Designing a minibinder against a Pectobacterium single-stranded DNA-binding protein

A tyrosine on one of the target's strands, with two phenylalanines nearby, gave this binding site its aromatic character. The target was a single-stranded DNA-binding protein from Pectobacterium, or possibly one domain of it, and the binder was a three-helix protein of 67 residues. All structures and binding outcomes described here were computed by a model rather than measured.

Target sequence: MSLLLQGKFLGARNREFTNNSGSYSFYELGVENLRPDGWGGQQSVQTAVRIPKKFVDAGILDKFQRLVGKNVLVPVWVDAYSGKNGATVQITLESDLIDVLPDQK

Starting binder sequence: GEDEPMMFFLNLVQAAKEELEDGKTKKSPEEVAKAVQSAAKDYFESEGITDFDADEIYKIALKILNQ

Predicted structure:
């Protein structure tokens, strides 16, 4: 499912794991939103979006420095996988065309 | 949150899928799914998660690797 994810751009990070079966790594970008915490305040909710290797190889990470802290619109693809305790979503960057929006109040 | 370990696993599968599609490994999708299942098991245990279903993990990985 193709969607647009709106929020504060957090940048990108590398995620890595190694065991006897192999070494695995991928990049993800982060988007922050604020949600009510149930006590009259707000809590930060961070959404991780996997960055396909094709975009990393094309140099997308260099473009992200200017986006940190800005209100952005990120094109994403969302997949759901059924598990023991319900569905888990996988969120993947669909395009390198990330728009900057005016700040929200 | 609570599903972060499962999201991490799904992203491992996608990284492995990219290597398979790029021809960087000569392993079959079944062999790659077994390797990712092993990695996911070790990752879940490192996160304190022991009630996962290894057969389910393998089946999900294999489904993704085959599209």
């Amino acid at each position: 499912m193709s969607l647009l994810l709106q929020g504060k751009f957090l940048g990108a990070r590398n995620r890595e794991f190694t065991n006897n079966s192999g070494s695995y790594s991928f990049y993800e970008l982060g988007v922050e939103n604020l949600r009510p915490d149930g006590w009259g305040g707000q809590q930060s909710v961070q959404t991780a979006v996997r960055i396909p290797k094709k975009f990393v190889d094309a140099g997308i990470l260099d473009k992200f420095q200017r986006l940190v802290g800005k209100n952005v619109l990120v094109p994403v693809w969302v997949d759901a996988y059924s598990g023991k305790n319900g569905a888990t979503v996988q969120i993947t960057l669909e395009s390198d065309l990330i728009d900057v929006l005016p700040d929200q109040k | 949150g609570e599903d972060e370990p499962m999201m991490f696993f799904l992203n491992l599968v996608q990284a492995a899928k990219e290597e398979l599609e790029d021809g960087k490994t000569k392993k079959s999708p079944e062999e790659v799914a077994k390797a990712v299942q092993s990695a996911a098991k070790d990752y879940f245990e490192s996160e304190g998660i022991t009630d996962f279903d290894a057969d389910e993990i393998y089946k999900i990985a294999l489904k993704i690797l085959n599209q």

That tyrosine was the target's Tyr24, and its neighbours were Phe17 and Phe26. The binder's first two helices lay against this patch. The first helix also reached the target's Arg50, Lys53 and Gln90, while the third met Tyr81 and the loop carrying Lys84. Each trial made one or two mutations in the best design so far and was compared with it.

Trial 1. The binder's aspartate 22 was changed to glycine and its isoleucine 64 to alanine. Asp22, in the first helix, had only grazed the target's Lys53, while Ile64, in the third, had rested on its Tyr81. Predicted affinity fell sharply, and both mutations were dropped. Neither new residue held a steady contact, and the binder's Gln14 and Val36 lost interactions too. Removing a hydrophobic contact and putting flexible glycine in a helix could each have contributed.

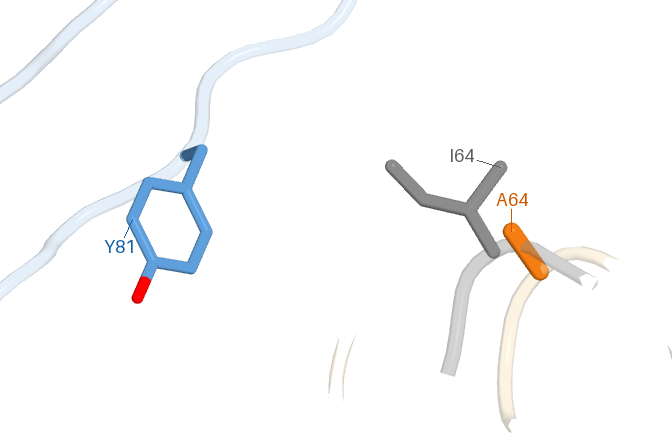
Isoleucine 64 to alanine beside the target's Tyr81, with the old side chain in gray, the new one in orange and the target in blue. In every panel, a dashed line is a polar contact in that particular model; some don't hold up in repeat predictions, and the text doesn't count them.

Trial 2. Phenylalanine 8 to tyrosine added a hydroxyl to a first-helix ring that had nestled among the target's Arg15, Phe17 and Phe26. The mutation was predicted to destabilize the complex greatly and was discarded. Tyr8 hydrogen-bonded to the backbone of the target's Glu16 but left Phe17, and the second helix lost backbone hydrogen bonds to the target's Asn19 and Ser21. Accommodating the polar hydroxyl probably disturbed the fit.

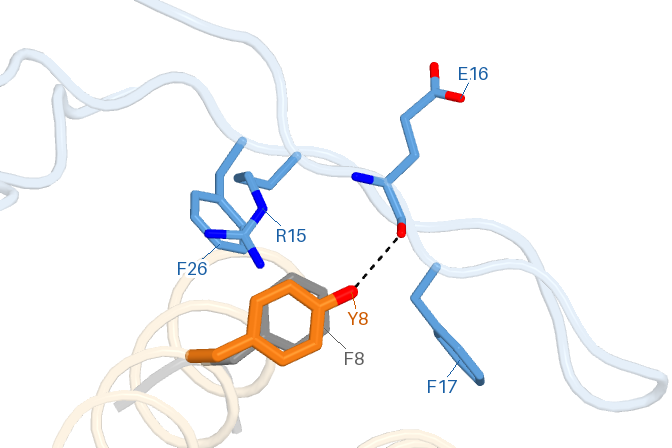
Phenylalanine 8 to tyrosine, with the target's Arg15, Glu16, Phe17 and Phe26.

Trial 3. Alanine 39 to isoleucine enlarged a second-helix residue that had touched the target's Phe17 and Tyr24. Predicted affinity was about the same, so the starting design stayed. Ile39 kept both contacts and reached the target's Gly22, while the binder's Ala35 traded its backbone hydrogen bond to the target's Ser21 for simple packing. Gains and losses may have cancelled.

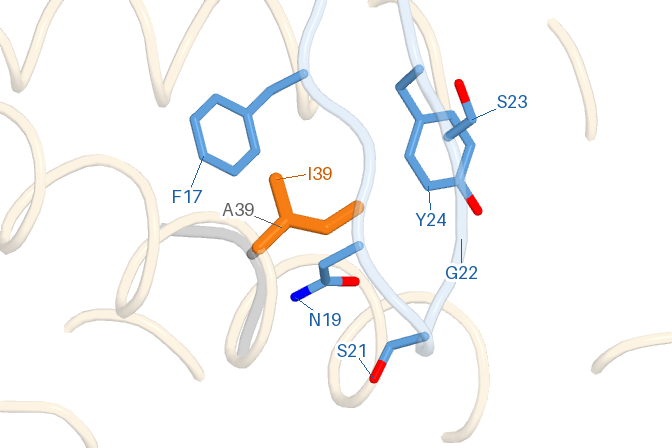
Alanine 39 to isoleucine, with target residues including Phe17, Gly22 and Tyr24.

Trial 4. Aspartate 3 to threonine removed a charge at the start of the first helix, where Asp3 had brushed the target's Thr88. By the model, the variant was about as likely to bind, and it was not kept. Thr3 made no lasting contact, suggesting that this position lay too near the rim to matter much.

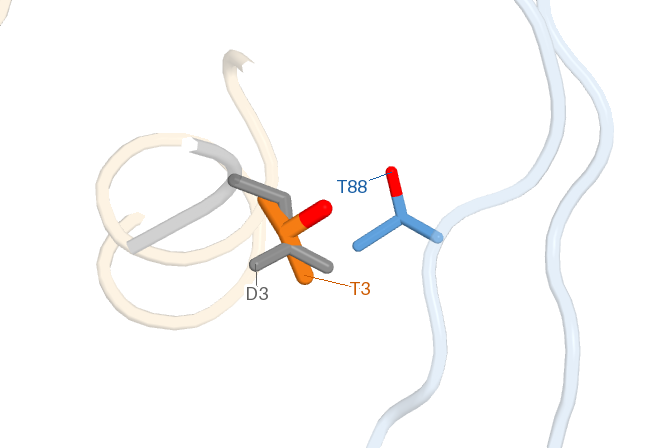
Aspartate 3 to threonine, near the target's Thr88.

Trial 5. Aspartate 42 to proline replaced a second-helix residue that had lain against the target's Phe17 and Asn19 and hydrogen-bonded to the latter. This was predicted to diminish binding greatly and was rejected. Pro42 hardly reached either residue, and the binder's Val36 came away from the target's Tyr24. Proline cannot replace that hydrogen bond, and because it lacks a backbone amide hydrogen, it probably distorted the helix as well.

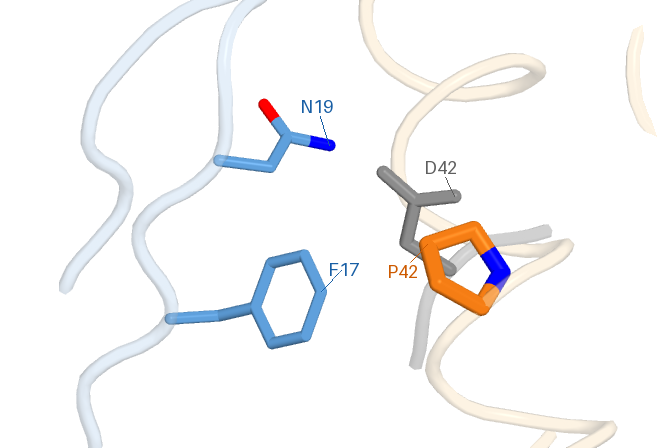
Aspartate 42 to proline, with the target's Phe17 and Asn19.

Trial 6. Methionine 7 was changed to leucine and valine 36 to leucine. Met7, in the first helix, had skimmed the target's Thr88 and Val89, and Val36, in the second, had leaned on its Tyr24. The pair was predicted to stabilize the complex, giving a new best design so far. Leu7 settled against the target's Gln90, which the binder's Leu10 stopped packing against, and Leu36 stayed on Tyr24. Leucine is less flexible than methionine and suits helices better than valine, so either mutation might have helped.

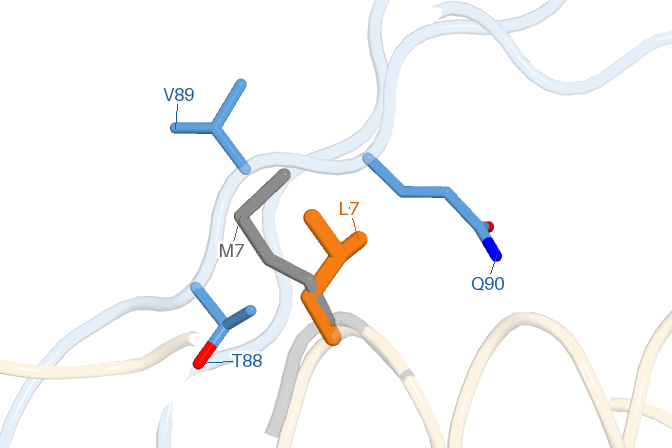
Methionine 7 to leucine, with the target's Thr88, Val89 and Gln90.

Trial 7. Glutamate 18 to glutamine was paired with leucine 36 to phenylalanine. Glu18, in the first helix, had formed a salt bridge with the target's Arg50, touched its Pro52 and Lys53, and hydrogen-bonded to the Lys53 backbone. Leu36 had sat on the target's Tyr24. The variant was far less likely to bind, by the model, and was set aside. Gln18 retained only the packing against Lys53. Phe36 still met Tyr24, but its helix lost backbone hydrogen bonds to the target's Asn19 and Ser21. The missing charge, the bulkier ring or both could have been responsible.

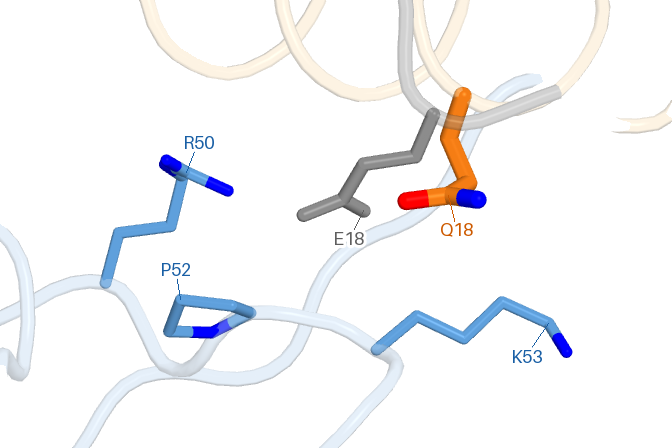
Glutamate 18 to glutamine, with the target's Arg50, Pro52 and Lys53.

Trial 8. Alanine 39 to isoleucine was tried again, now alongside Leu7 and Leu36, with Ala39 still facing the target's Phe17 and Tyr24. Predicted affinity rose, and the mutation joined the best design so far. Ile39 again added a contact with the target's Gly22, and the binder's Ala16 and Glu19 both met Tyr24. Ile39 and Leu36, about a helical turn apart, may together have fitted the tyrosine more snugly, although the contacts did not fully explain the difference from trial 3.

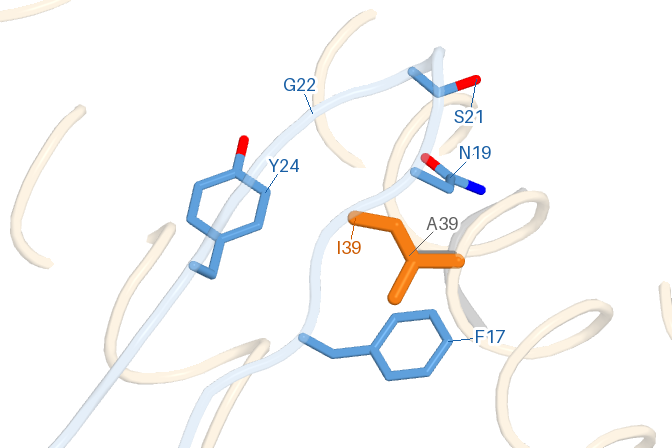
Alanine 39 to isoleucine, with the target's Phe17, Asn19, Ser21, Gly22 and Tyr24.

Trial 9. Two first-helix residues were changed, asparagine 11 to tyrosine and alanine 16 to tyrosine. Asn11 had packed against the target's Phe26 and Arg50 and hydrogen-bonded to its Gln90, while Ala16 had touched its Tyr24. The model predicted a steep fall in affinity, and neither mutation was retained. Tyr11 hydrogen-bonded to the target's Glu28 instead of Gln90. Tyr16 scarcely reached Tyr24, and the binder's Glu19 and Leu36 lost hold of it. One or both new rings probably crowded the interface.

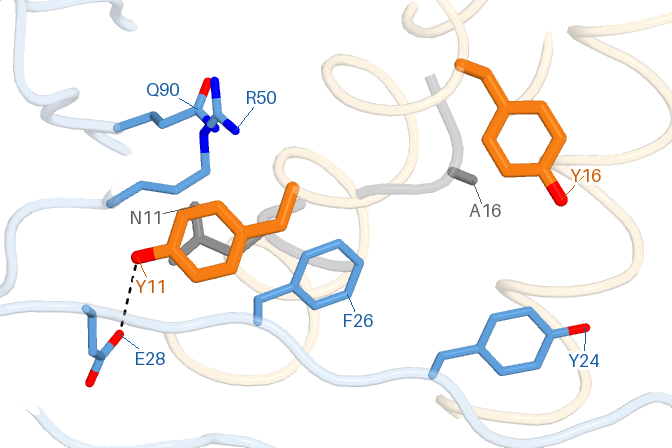
Asparagine 11 to tyrosine and alanine 16 to tyrosine, with the target's Tyr24, Phe26, Glu28, Arg50 and Gln90.

Trial 10. Glutamine 14 to lysine put a positive charge in the first helix, where Gln14 had lain against the target's Arg50 and Gln90 and hydrogen-bonded to the latter. Predicted binding hardly moved, so glutamine stayed. Lys14 preserved those contacts and added a salt bridge to the target's Asp79 and a hydrogen bond to its Tyr81. Repulsion from the nearby Arg50 may have offset the gains.

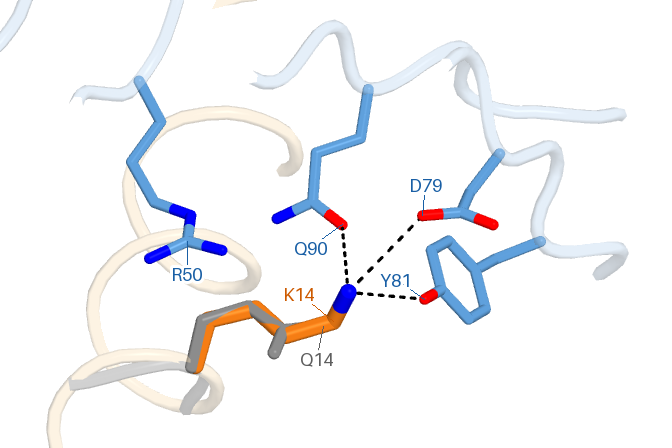
Glutamine 14 to lysine, with the target's Arg50, Asp79, Tyr81 and Gln90.

Trial 11. Alanine 16 to leucine lengthened the small first-helix side chain resting on the target's Tyr24. It was predicted to destabilize the complex severely and was dropped. Leu16 made only glancing contact with Tyr24, and the binder's Glu19 lost that ring, as in trial 9. Since both larger residues had loosened these contacts, position 16 seemed to have room only for something small.

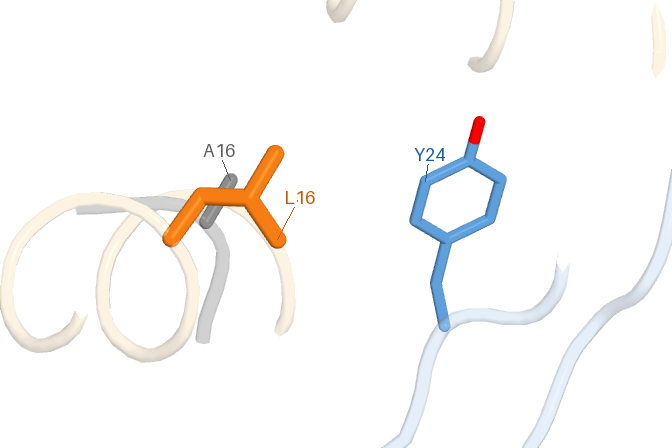
Alanine 16 to leucine, beside the target's Tyr24.

Trial 12. Leucine 10 to isoleucine reshaped a first-helix residue that had packed against the target's Tyr81 and Thr88 and made a backbone hydrogen bond to its Gln90. The model found this variant about equally likely to bind, and leucine remained. Ile10 kept the packing and extended it to Gln90, but lost the hydrogen bond. Either of these similarly sized hydrophobic residues apparently served.

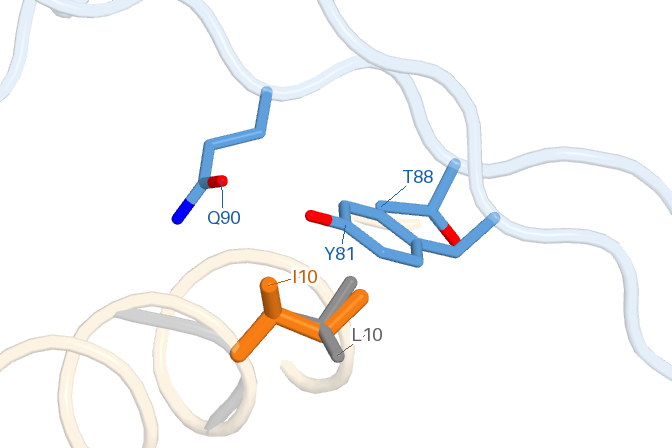
Leucine 10 to isoleucine, with the target's Tyr81, Thr88 and Gln90.

Trial 13. Asparagine 11 to isoleucine came with aspartate 51 to glutamine. Asn11 had touched the target's Phe26 and Arg50 and hydrogen-bonded to its Gln90, while Asp51, in a binder loop, had made a backbone hydrogen bond to the target's Lys84. Together they were predicted to diminish binding greatly, and both were discarded. Gln51 had no steady contact. Ile11 still packed against Phe26 and Arg50, but the hydrogen bonds from binder residues 10, 11 and 14 to Gln90 all vanished. A nonpolar side chain may have broken this network, though its effect was not isolated.

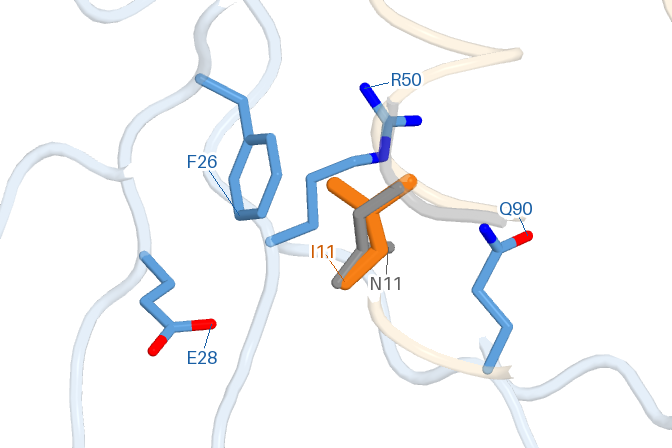
Asparagine 11 to isoleucine, with the target's Phe26, Glu28, Arg50 and Gln90.

Trial 14. Glutamine 14 to lysine was combined with glutamate 56 to aspartate. Gln14 had contacted the target's Arg50 and Gln90, and Glu56, in the third helix, had hydrogen-bonded to the backbone of its Lys84. Predicted affinity was essentially unchanged, and the pair was not adopted. Lys14 again formed a salt bridge with the target's Asp79 while lying near Arg50. The shorter Asp56 no longer held Lys84, suggesting that this bond was dispensable.

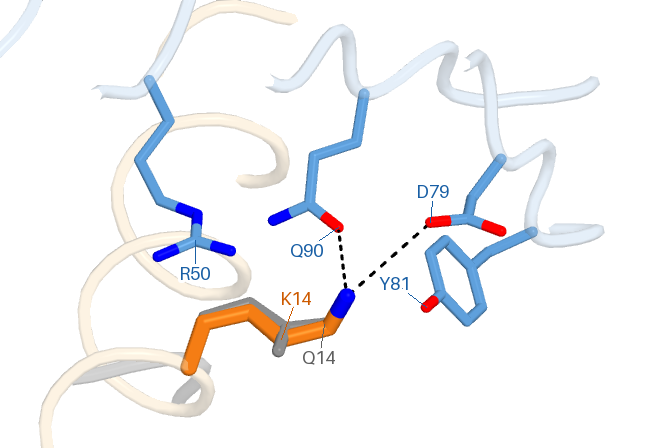
Glutamine 14 to lysine, shown with the target's Arg50, Asp79, Tyr81 and Gln90.

Trial 15. Aspartate 22 was changed to glutamate and aspartate 51 to serine. Asp22 had just brushed the target's Lys53, and Asp51 had made its backbone hydrogen bond to the target's Lys84. The pair was predicted neither to boost nor to diminish binding appreciably, and was not kept. Glu22 formed a salt bridge with Lys53 but also approached the target's Asp57, so attraction and repulsion may have balanced. Ser51 lost the bond to Lys84, which made the same loss a less likely explanation for trial 13.

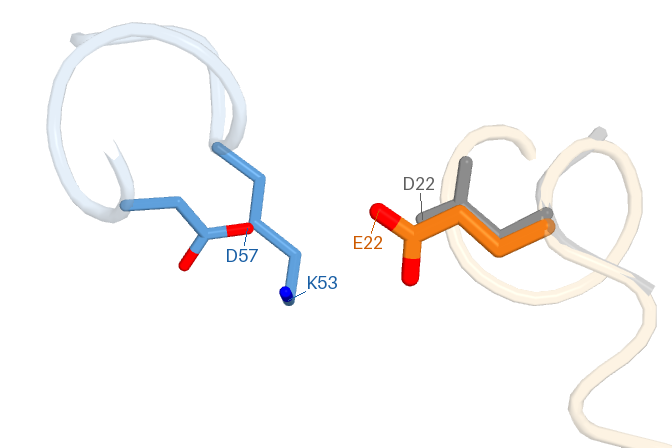
Aspartate 22 to glutamate, with the target's Lys53 and Asp57.

Trial 16. Glutamate 2 to leucine altered the binder's N-terminal tail, where Glu2 had no steady contact with the target. The predicted stability of the complex stayed about the same, and glutamate remained. Leu2 found no partner either, which probably explained the lack of effect.

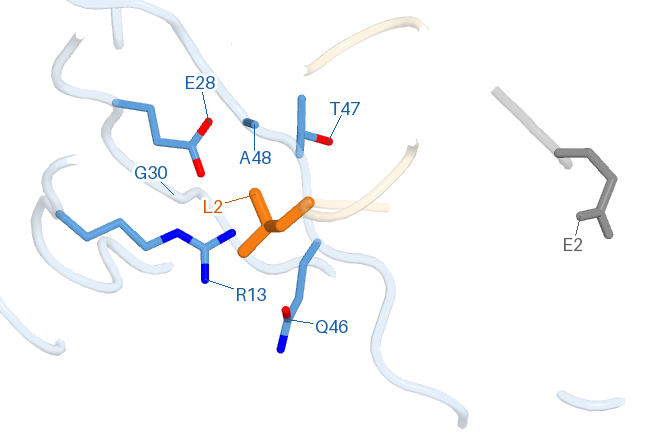
Glutamate 2 to leucine, with the old binder laid onto the new pose and target residues including Arg13, Glu28 and Gln46.

Trial 17. Leucine 12 to arginine replaced a first-helix side chain that had lain against the target's Tyr24 and Phe26. The variant was much less likely to bind, by the model, and was rejected. It could not be placed on the target with confidence, so its contacts were unknown. A long, charged side chain was probably hard to bury in this aromatic patch.

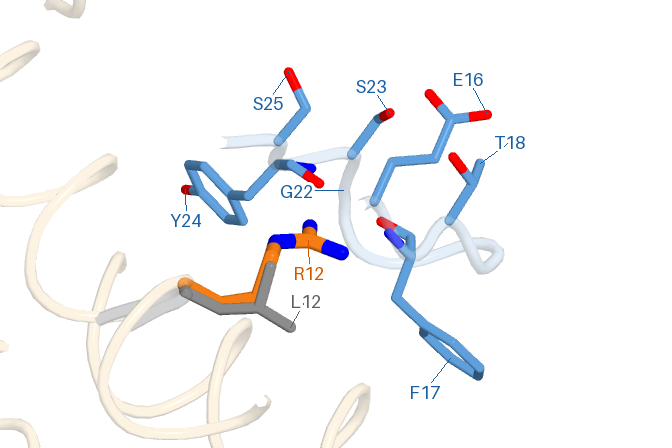
Leucine 12 to arginine, with the variant laid onto the earlier design's pose and target residues including Phe17 and Tyr24.

The best design overall came from trial 8 and carried methionine 7 to leucine, valine 36 to leucine and alanine 39 to isoleucine. Its predicted affinity was far above that of the starting design, and its interface was modelled with confidence.

Final binder sequence: GEDEPMLFFLNLVQAAKEELEDGKTKKSPEEVAKALQSIAKDYFESEGITDFDADEIYKIALKILNQ

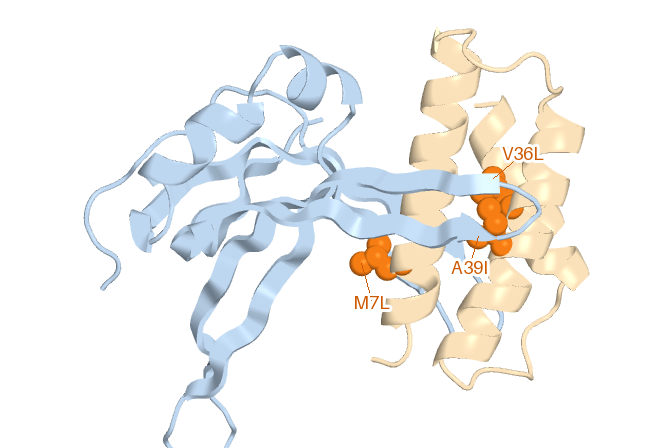
The final complex, with the target in pale blue, the binder in pale orange and the side chains that differ from the start as orange spheres.

Above all, the predictions favored a close hydrophobic fit over the target's Phe17, Tyr24 and Phe26. On the binder, that meant phenylalanine at 8, leucine at 12, a small alanine at 16, and leucine at 36 with isoleucine at 39. Leucine or isoleucine at 10 covered the target's Tyr81 and Thr88, and the best design also placed Leu7 against the target's Gln90 and Ile64 against Tyr81.

Beside this patch, the predictions favored keeping polar partners: the binder's Asn11 and Gln14 (or lysine at 14) for the target's Gln90, Glu18 for its Arg50, and Asp42 for its Asn19. The evidence for positions 7, 11, 18, 36 and 64 came only from paired mutations and was less certain. The substitutions tried at 2, 3, 51 and 56 offered no predicted gain, nor did new salt bridges that lay beside a like charge. The changes to avoid, by the model, were a hydroxyl on the ring at 8, arginine at 12, extra bulk at 16 and proline at 42.